Antibody variants against a DinB family protein

The target is a DinB family protein from Terrabacteria group bacterium ANGP1: MGRMAQEQHWDGGRSTKGAGGRMDARTFVTYMLGVSHDRLREAVDGVSETDARRVLAGRLTPIIWQVGHLALVDGIYVRRAGGDSPVPARYAELFKQGSGGEQDYPPLPEVWNVFGTTHRALIDRAGGADYQAAVDAPSYKTVGEMLMYSSYHRGYHIGKIMTLRSLLGKAVVR

The starting antibody Fv, numbered sequentially along each chain, is: VH: QVQLKQSGPGLVQPGGSLSITCTVSGFSLTKFAVHWVRQSPGKGLEWLGVIFSRGNTKYNTPFTSRLSINKDNSKSQVFFKMNSLQSNDTAIYYCARSDVDYTYDLDYWGQGTLVTVSA VL: DIQMTQSPVILSVSPGERVSFSCRASQSIIDALHWYQQRTNGSPRLLIKYTSIPESGIPSRFSGSGSGTDFTLSINSVESEDIADYYCQQGKDLPLTFGAGTKLELK

Here is the predicted structure of the unmutated complex.
């Protein structure tokens, strides 16, 4: 397919390999973090504090928990990628897996700001981290795998937020 | 009830080895991290290392060459071993629990093990 | 490593007085500051986590405040059972580090 010759030049080599047109892992991760950030912003846009806190069907974790949980977990990704997490430690009580439900949550704009600051730190690590560094986690074994996994994790919770908005009769117009 | 119980006090000769077993109850080692902290008059409270719920460890830099932390999840036991003790390693050694991967507040502590390194 | 500095070394107060313990971190730890009480012959006991959140069972006279690098533990009306050493600890980064402690004693 588009391989045009080059230098080292026998056997599939590497003629003209290099920059230009190819998407490397850092570019892919950075792009996906940007897209998922925008999708999350759209998913939370216009959500009232009352709606953000609703526990629908008596058991569904509320929209504000989904946003805070993304901030908490992205903060873990920042640390594992060698960065400094800006997430307040109290988020571990409010937003860890298994928490949720009715709680005294911070205001949604405050939680959004923590997510935004953490997102910028994660973008910095997407550019500067050692993707081959080991990470001891069930779902990924290197920093590169973790950073790719982060977009899936965001998509999962964005999907939950969109569903909750639909149940509230406030679906996001695409 | 959450408890951490430590094996009893030790007297160690210079150059010797220290082993302490921390037996936990009321929680699973697969869901919490266990830290080791010692307390001495000269250095106060000093963090030594941690074993995380998944079994990976992190040691404070001065101790990396002589400290080993292991566990047996099925027996609810954490094993602390330190080699090459000298007189300045005389301290009370504690095991303490933290939540996994998020914060390092040490919410439950063992009773402490007094370790004396005789000159 | 993040250095934790406590002051004063000793607080001597009368029962019923308000007392404050100071803790400073060498760099920002946001809110990842924890306070411990240690009575004579006892292990450290977690009092306040994340700067201001009391553990279950901690009397309401204990409170914590601060952010970034400067933190305060307060007892608004000291009781005799509060005689102990008090330590701050940062939980932001490994290695965990503790202040040198403040001894609370009654006059």
């Amino acid at each position: 397919m588009g391989r045009m010759a080059q230098e080292q030049h026998w056997d599939g080599g590497r003629s003209t390999k290099g920059a230009g047109g190819r998407m490397d892992a850092r570019t892919f991760v950075t792009y996906m973090l940007g897209v998922s950030h925008d999708r999350l912003r759209e998913a939370v846009d216009g959500v009232s504090e009352t709606d953000a806190r609703r526990v629908l069907a008596g058991r569904l974790t509320p929209i504000i928990w989904q946003v805070g949980h993304l901030a908490l977990v992205d903060g873990i990704y920042v640390r594992r990628a060698g960065g400094d997490s800006p997430v307040p430690a109290r988020y571990a009580e409010l937003f860890k897996q298994g928490s949720g439900g009715e709680q005294d949550y911070p205001p949604l704009p405050e939680v959004w700001n923590v997510f935004g600051t953490t997102h910028r730190a994660l973008i910095d690590r997407a550019g500067g981290a050692d993707y081959q560094a080991a990470v001891d986690a069930p779902s990924y074994k290197t920093v590169g795998e973790m950073l790719m996994y982060s977009s899936y994790h965001r998509g999962y919770h964005i999907g939950k937020i969109m569903t909750l908005r639909s149940l509230l009769g406030k679906a996001v117009v695409r | 009830q959450v408890q951490l119980k430590q094996s009893g006090p030790g007297l160690v000769q210079p150059g010797g080895s220290l082993s302490i077993t921390c037996t936990v109850s009321g929680f699973s080692l697969t869901k919490f991290a266990v830290h080791w902290v010692r307390q001495s008059p000269g250095k106060g409270l000093e963090w030594l290392g941690v074993i995380f719920s998944r079994g990976n460890t992190k040691y404070n830099t001065p101790f990396t060459s002589r400290l080993s932390i292991n566990k047996d999840n099925s027996k609810s036991q954490v094993f602390f071993k330190m080699n090459s003790l000298q007189s300045n390693d005389t301290a009370i050694y504690y095991c303490a629990r933290s939540d996994v991967d998020y914060t390092y507040d040490l919410d439950y502590w063992g009773q402490g093990t007094l370790v004396t390194v005789s000159a | 490593d993040i250095q934790m500095t406590q002051s004063p070394v000793i607080l001597s107060v009368s029962p019923g007085e308000r007392v404050s313990f100071s803790c400073r971190a060498s760099q920002s730890i946001i809110d990842a500051l924890h306070w411990y009480q240690q009575r004579t012959n006892g292990s450290p006991r977690l009092l306040i986590k994340y700067t201001s959140i009391p553990e279950s069972g901690i009397p309401s006279r204990f409170s914590g405040s601060g952010s970034g690098t400067d933190f305060t533990l307060s007892i608004n009306s000291v009781e005799s059972e509060d005689i102990a050493d008090y330590y701050c600890q940062q939980g932001k980064d490994l290695p965990l580090t503790f202040g040198a402690g403040t001894k609370l004693e009654l006059k």

All structures and binding outcomes here are computed predictions, not measurements.

Q: What does light-chain A32I/Y50E/I53V do to the starting design?

A: It scores far below the start and is dropped. Light-chain Y50 lies against target A89, R90 and E93, while A32 only grazes target A89 and I53 grazes R90. The model cannot place the variant reliably. Glutamate may be repelled by target E93, but no single substitution can be blamed.

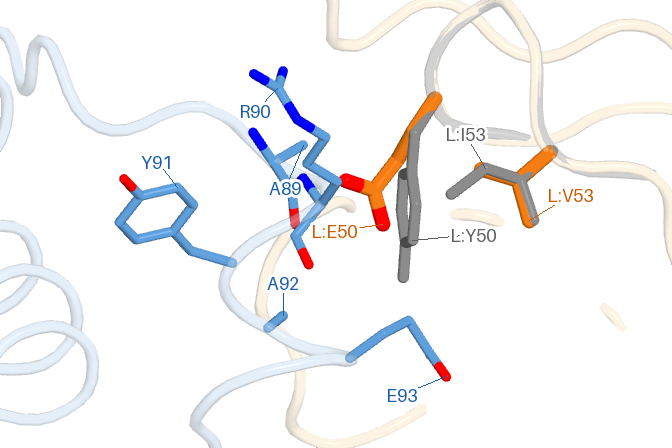
Light-chain Y50E/I53V laid onto the earlier pose near target A89, R90 and E93, with old side chains gray, new ones orange and target residues blue. The close-ups each come from a single predicted structure, whose polar contacts are dashed; only those that persist from model to model count as bonds in the text.

Q: What about light-chain D93N?

A: This is predicted to strengthen binding, and it becomes the best design so far. Light-chain D93, in CDR-L3, sits near target D84, another negative charge. Asparagine is similar in size but neutral, and makes only light contact with D84. The likely benefit is relief from repulsion.

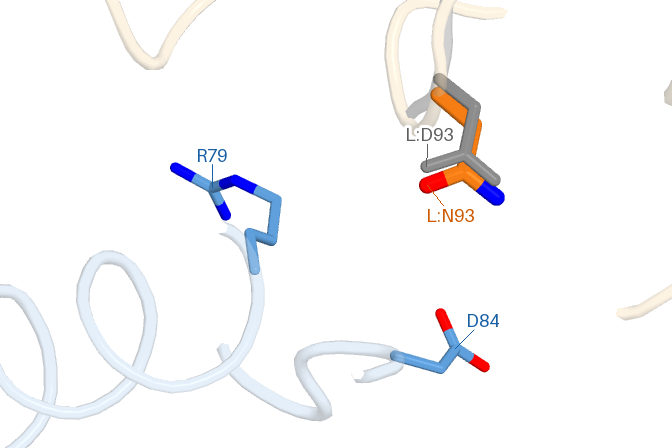
Light-chain D93N beside target R79 and D84.

Q: How does heavy-chain Y102L fare together with light-chain D31T/Y50I?

A: By the model, this variant is far less likely to bind, and it is set aside. Heavy-chain Y102 rests on target L72, I76 and A92, and light-chain Y50 on A89 and R90. Light-chain D31 forms a salt bridge with target R90 and hydrogen-bonds to the backbone of A89 and R90. Losing rings and charge together leaves no dependable pose, and their shares cannot be separated.

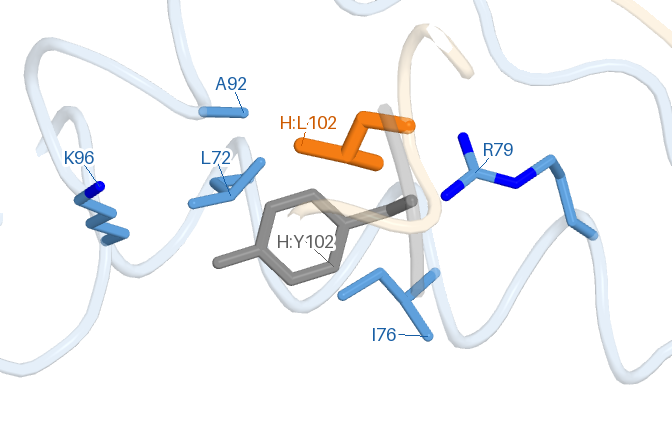
Heavy-chain Y102L laid onto the earlier pose among target L72, I76, R79, A92 and K96.

Q: What happens with heavy-chain R54W?

A: The result is a far poorer predicted binder, so arginine stays. In CDR-H2, heavy-chain R54 leans on target P138. Tryptophan often stacks well on proline, yet the variant's placement is uncertain. Perhaps a broad, rigid ring cannot fit where a flexible, charged side chain does.

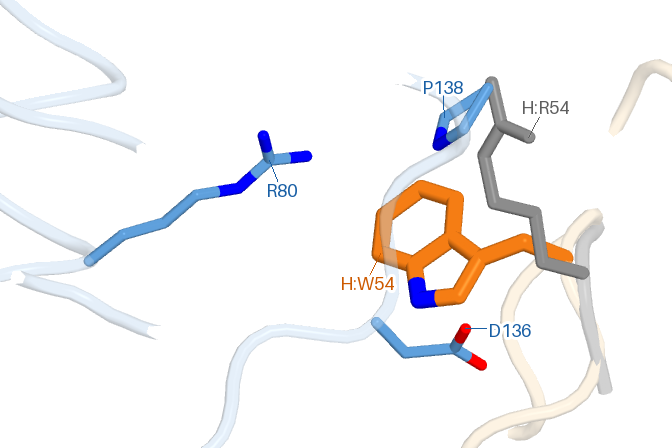
Heavy-chain R54W laid onto the earlier pose near target R80, D136 and P138.

Q: And heavy-chain V100K with light-chain D31Q/Y50H?

A: This variant scores far below the best design so far and is discarded. Heavy-chain V100 has no lasting target contact, while light-chain D31 and Y50 both engage target A89 and R90. No trustworthy pose shows the new contacts. Glutamine cannot make the salt bridge to R90, which is one possible cause.

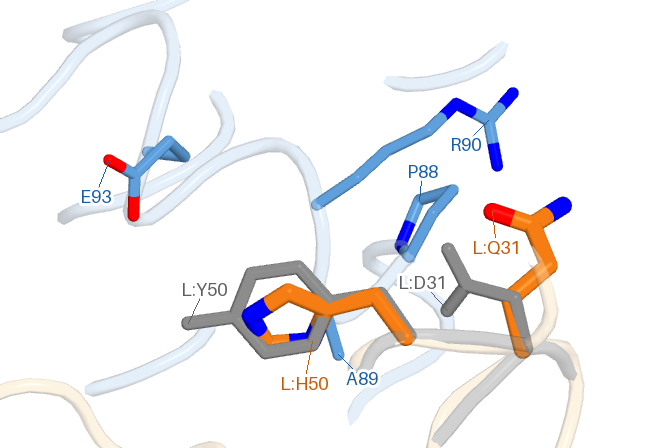
Light-chain D31Q/Y50H laid onto the earlier pose by target P88, A89, R90 and E93.

Q: What does heavy-chain R54A do?

A: It is predicted to weaken binding and is not kept. Alanine touches target D136 where arginine touched P138, and heavy-chain D99 loses its salt bridge to target K96. A long, positive side chain may suit the neighborhood of acidic D136 better than a methyl group.

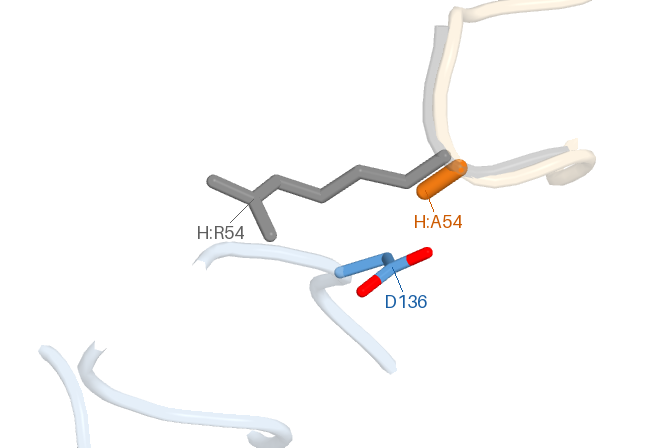
Heavy-chain R54A beside target D136, with the old binder laid onto the new pose.

Q: How does light-chain I30M/K49R/I53V compare?

A: The model finds it much less likely to bind, so it is dropped. Light-chain I30 sits against target P86 and P88, framework K49 forms a salt bridge with target E93, and I53 brushes R90. The substitutions preserve hydrophobicity or charge, yet no reliable pose emerges. Exact shape may matter, but the contacts do not explain the loss.

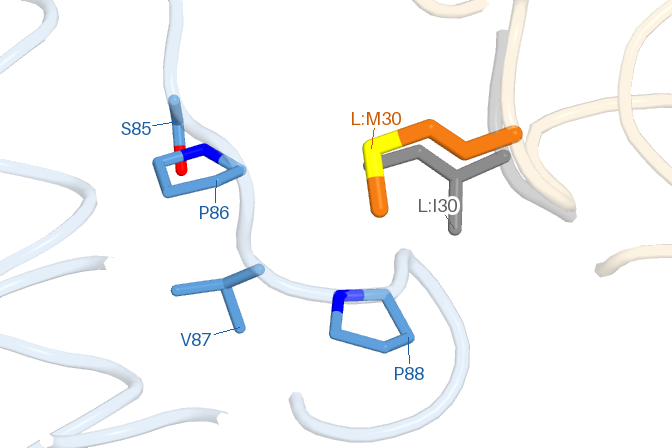
Light-chain I30M by target S85, P86, V87 and P88.

Q: What is the effect of light-chain K92Y?

A: Predicted binding weakens sharply, and lysine stays. Light-chain K92 makes a salt bridge with target D84 and a hydrogen bond to the backbone of S85. With tyrosine, the model cannot settle on a pose. This acidic spot probably needs a positive partner, which a neutral ring cannot supply.

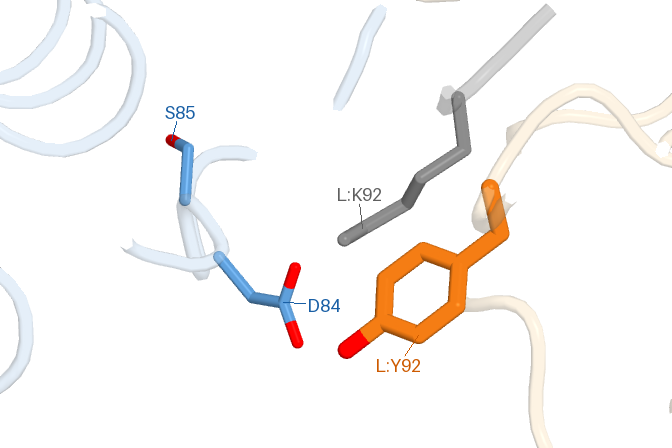
Light-chain K92Y beside target D84 and S85.

Q: What comes of light-chain S52D?

A: It scores above the best design so far and replaces it, keeping D93N. Serine at this CDR-L2 position has no consistent contact, whereas aspartate forms a salt bridge with target R90, the likely source of the gain. Light-chain D31 now also presses against R90. Heavy-chain R54 gains a salt bridge to target D136 but nears positive K141, and heavy-chain D99 loses its bridge to target K96.

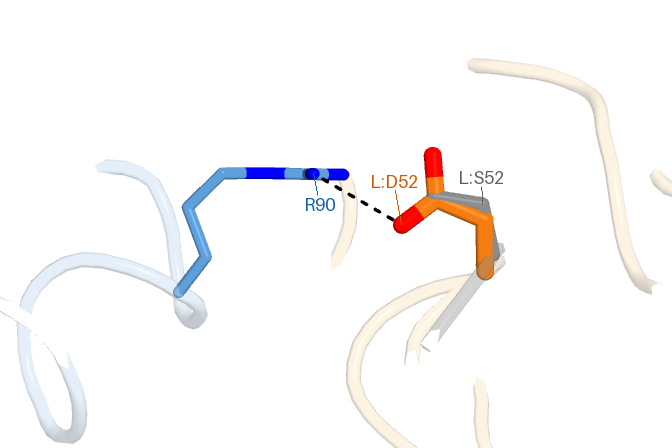
Light-chain S52D beside target R90.

Q: What about heavy-chain F52W/N56L with light-chain T51S?

A: This is a better predicted binder, and all three substitutions carry forward. Heavy-chain W52 reaches target D136, where phenylalanine made no stable contact. Heavy-chain N56 touched only D136, but leucine covers target A134, V135 and D136, and its backbone hydrogen-bonds to D136. Heavy-chain G55 adds a backbone hydrogen bond there, while R54 loses its D136 salt bridge and gains contact with target A137. Light-chain position 51 still just skims target R90. A snugger CDR-H2 fit plausibly helps, though no substitution is tested alone.

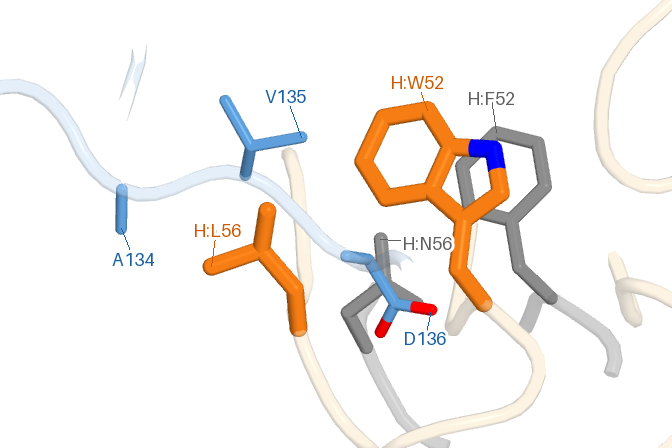
Heavy-chain F52W/N56L against target A134, V135 and D136.

Q: How does heavy-chain V100I/D101S with light-chain D31E turn out?

A: It is predicted to weaken binding greatly and is left behind. Heavy-chain V100 grazes target R80. Heavy-chain D101 contacts target I76, hydrogen-bonds through its backbone to R79 and forms a salt bridge with R80. The new pose is uncertain. Serine offers I76 less surface, and light-chain E31, though still negative, may be too long for aspartate's hydrogen bonds to the target backbone.

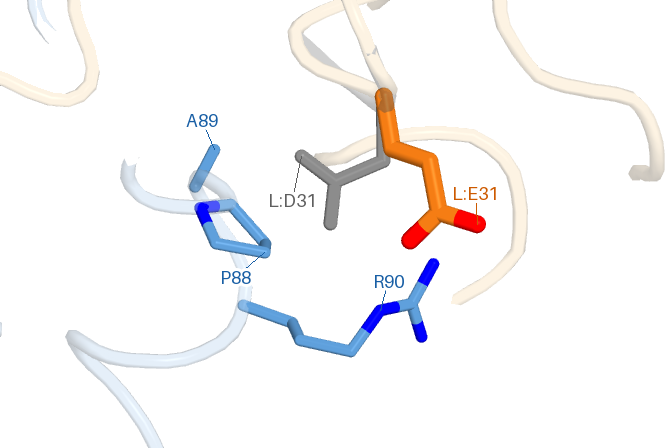
Light-chain D31E laid onto the earlier pose by target P88, A89 and R90.

Q: And heavy-chain D101E with light-chain D31V/S51Y?

A: This variant is far less likely to bind, by the model, and is not kept. No dependable pose appears, although heavy-chain position 101 keeps its charge. Valine at light-chain 31 cannot make aspartate's polar contacts with target A89 and R90, and tyrosine at light-chain 51 adds bulk near R90. Any of the three could contribute.

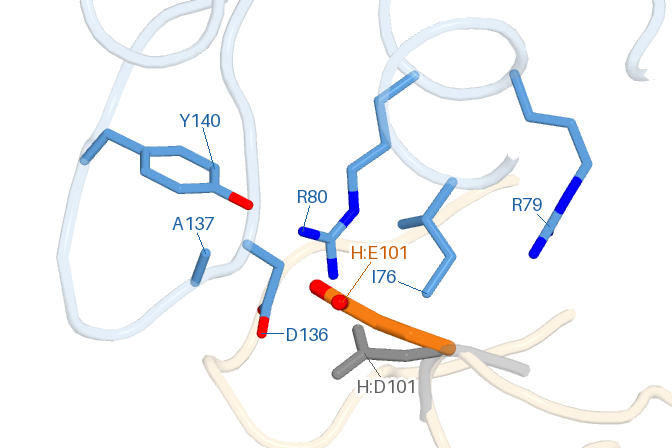
Heavy-chain D101E laid onto the earlier pose near target I76, R79, R80 and D136.

Q: What does light-chain Y50L do?

A: It scores about level with the best design so far, which stays in place. Leucine keeps the contacts with target A89, R90 and E93 and the backbone hydrogen bond to R90, so an aromatic ring seems optional. Heavy-chain Y104 loses a hydrogen bond to target R79, while heavy-chain R54 is no longer near target K141.

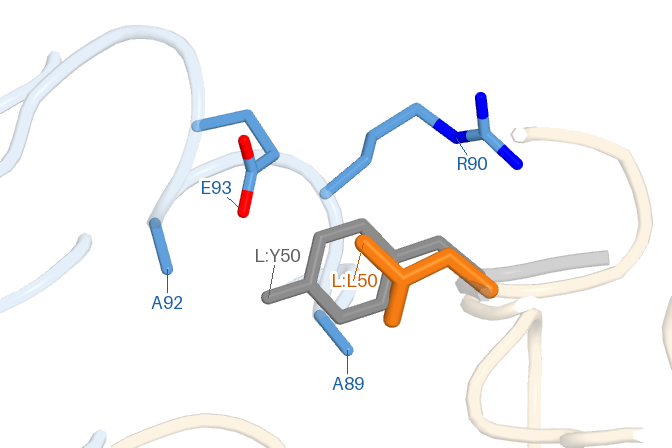
Light-chain Y50L against target A89, R90, A92 and E93.

Q: How does heavy-chain S53K/D101H with light-chain D31E fare?

A: It is a much poorer predicted binder and is discarded. Heavy-chain S53 hydrogen-bonds to target D136, where lysine may be too large. Histidine replaces heavy-chain D101 beside target I76 and R80, and light-chain D31 is again lengthened. Without a reliable pose the cause stays open, though every variant altering light-chain D31 loses heavily.

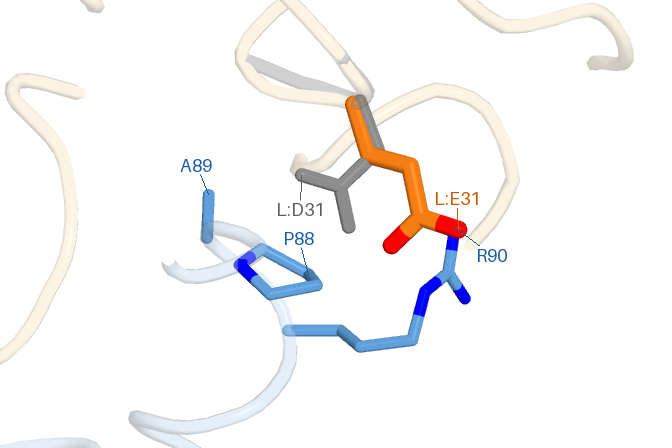
Light-chain D31E laid onto the earlier pose near target P88, A89 and R90.

Q: What happens with heavy-chain R54K/D101L and light-chain Y50H?

A: The variant is predicted to strengthen binding and becomes the best design so far. Heavy-chain K54 keeps its contact and backbone hydrogen bond with target D136, but gives up A137 and P138 and avoids the like charge of K141. Heavy-chain S53 gains a backbone hydrogen bond to D136. Heavy-chain L101 loses the target R80 salt bridge yet keeps the R79 backbone bond and the contact with I76, a natural partner for leucine. Light-chain H50 retains tyrosine's contacts and adds a hydrogen bond to target E93. Credit cannot be divided, but Y50H and loss of the charge at heavy-chain 101 are evidently tolerable here.

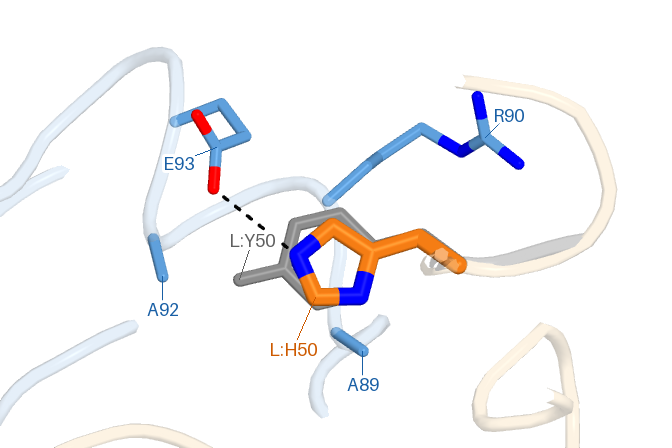
Light-chain Y50H against target A89, R90, A92 and E93.

The overall best design carries heavy-chain F52W/R54K/N56L/D101L and light-chain Y50H/T51S/S52D/D93N. It scores far above the start, with a confidently modelled interface: VH: QVQLKQSGPGLVQPGGSLSITCTVSGFSLTKFAVHWVRQSPGKGLEWLGVIWSKGLTKYNTPFTSRLSINKDNSKSQVFFKMNSLQSNDTAIYYCARSDVLYTYDLDYWGQGTLVTVSA VL: DIQMTQSPVILSVSPGERVSFSCRASQSIIDALHWYQQRTNGSPRLLIKHSDIPESGIPSRFSGSGSGTDFTLSINSVESEDIADYYCQQGKNLPLTFGAGTKLELK

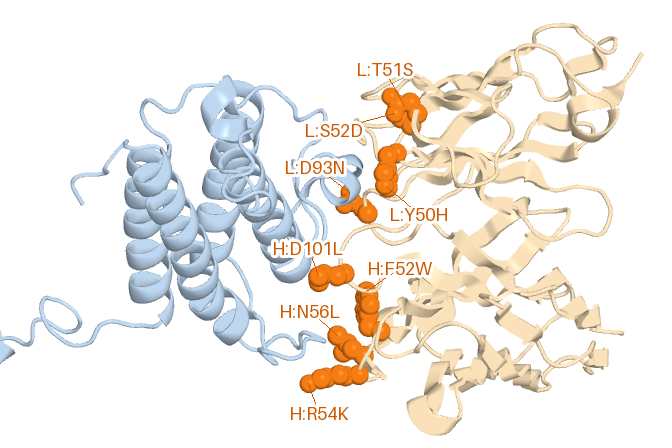
The final complex, with the target pale blue, the binder pale orange and side chains that differ from the start as orange spheres.

Q: What does this target want from a binder?

A: The predictions favor matched charges on the light chain: aspartates at 31 and 52 for target R90, lysine at 49 for target E93, and lysine at 92 with neutral asparagine at 93 for target D84. Light-chain I30 covers the target prolines, and position 50 accepts tyrosine, leucine or histidine.

On the heavy chain, they favor Y102 against target L72, I76 and A92, with leucine accepted at 101. CDR-H2 fares best with backbone hydrogen bonds to target D136, bulky hydrophobic residues at 52 and 56, and a flexible basic residue at 54.

They disfavor tryptophan or alanine at heavy-chain 54, tyrosine at light-chain 92 and a negative charge at light-chain 93. Light-chain D31 also looks best left alone, although it is only ever changed alongside other residues.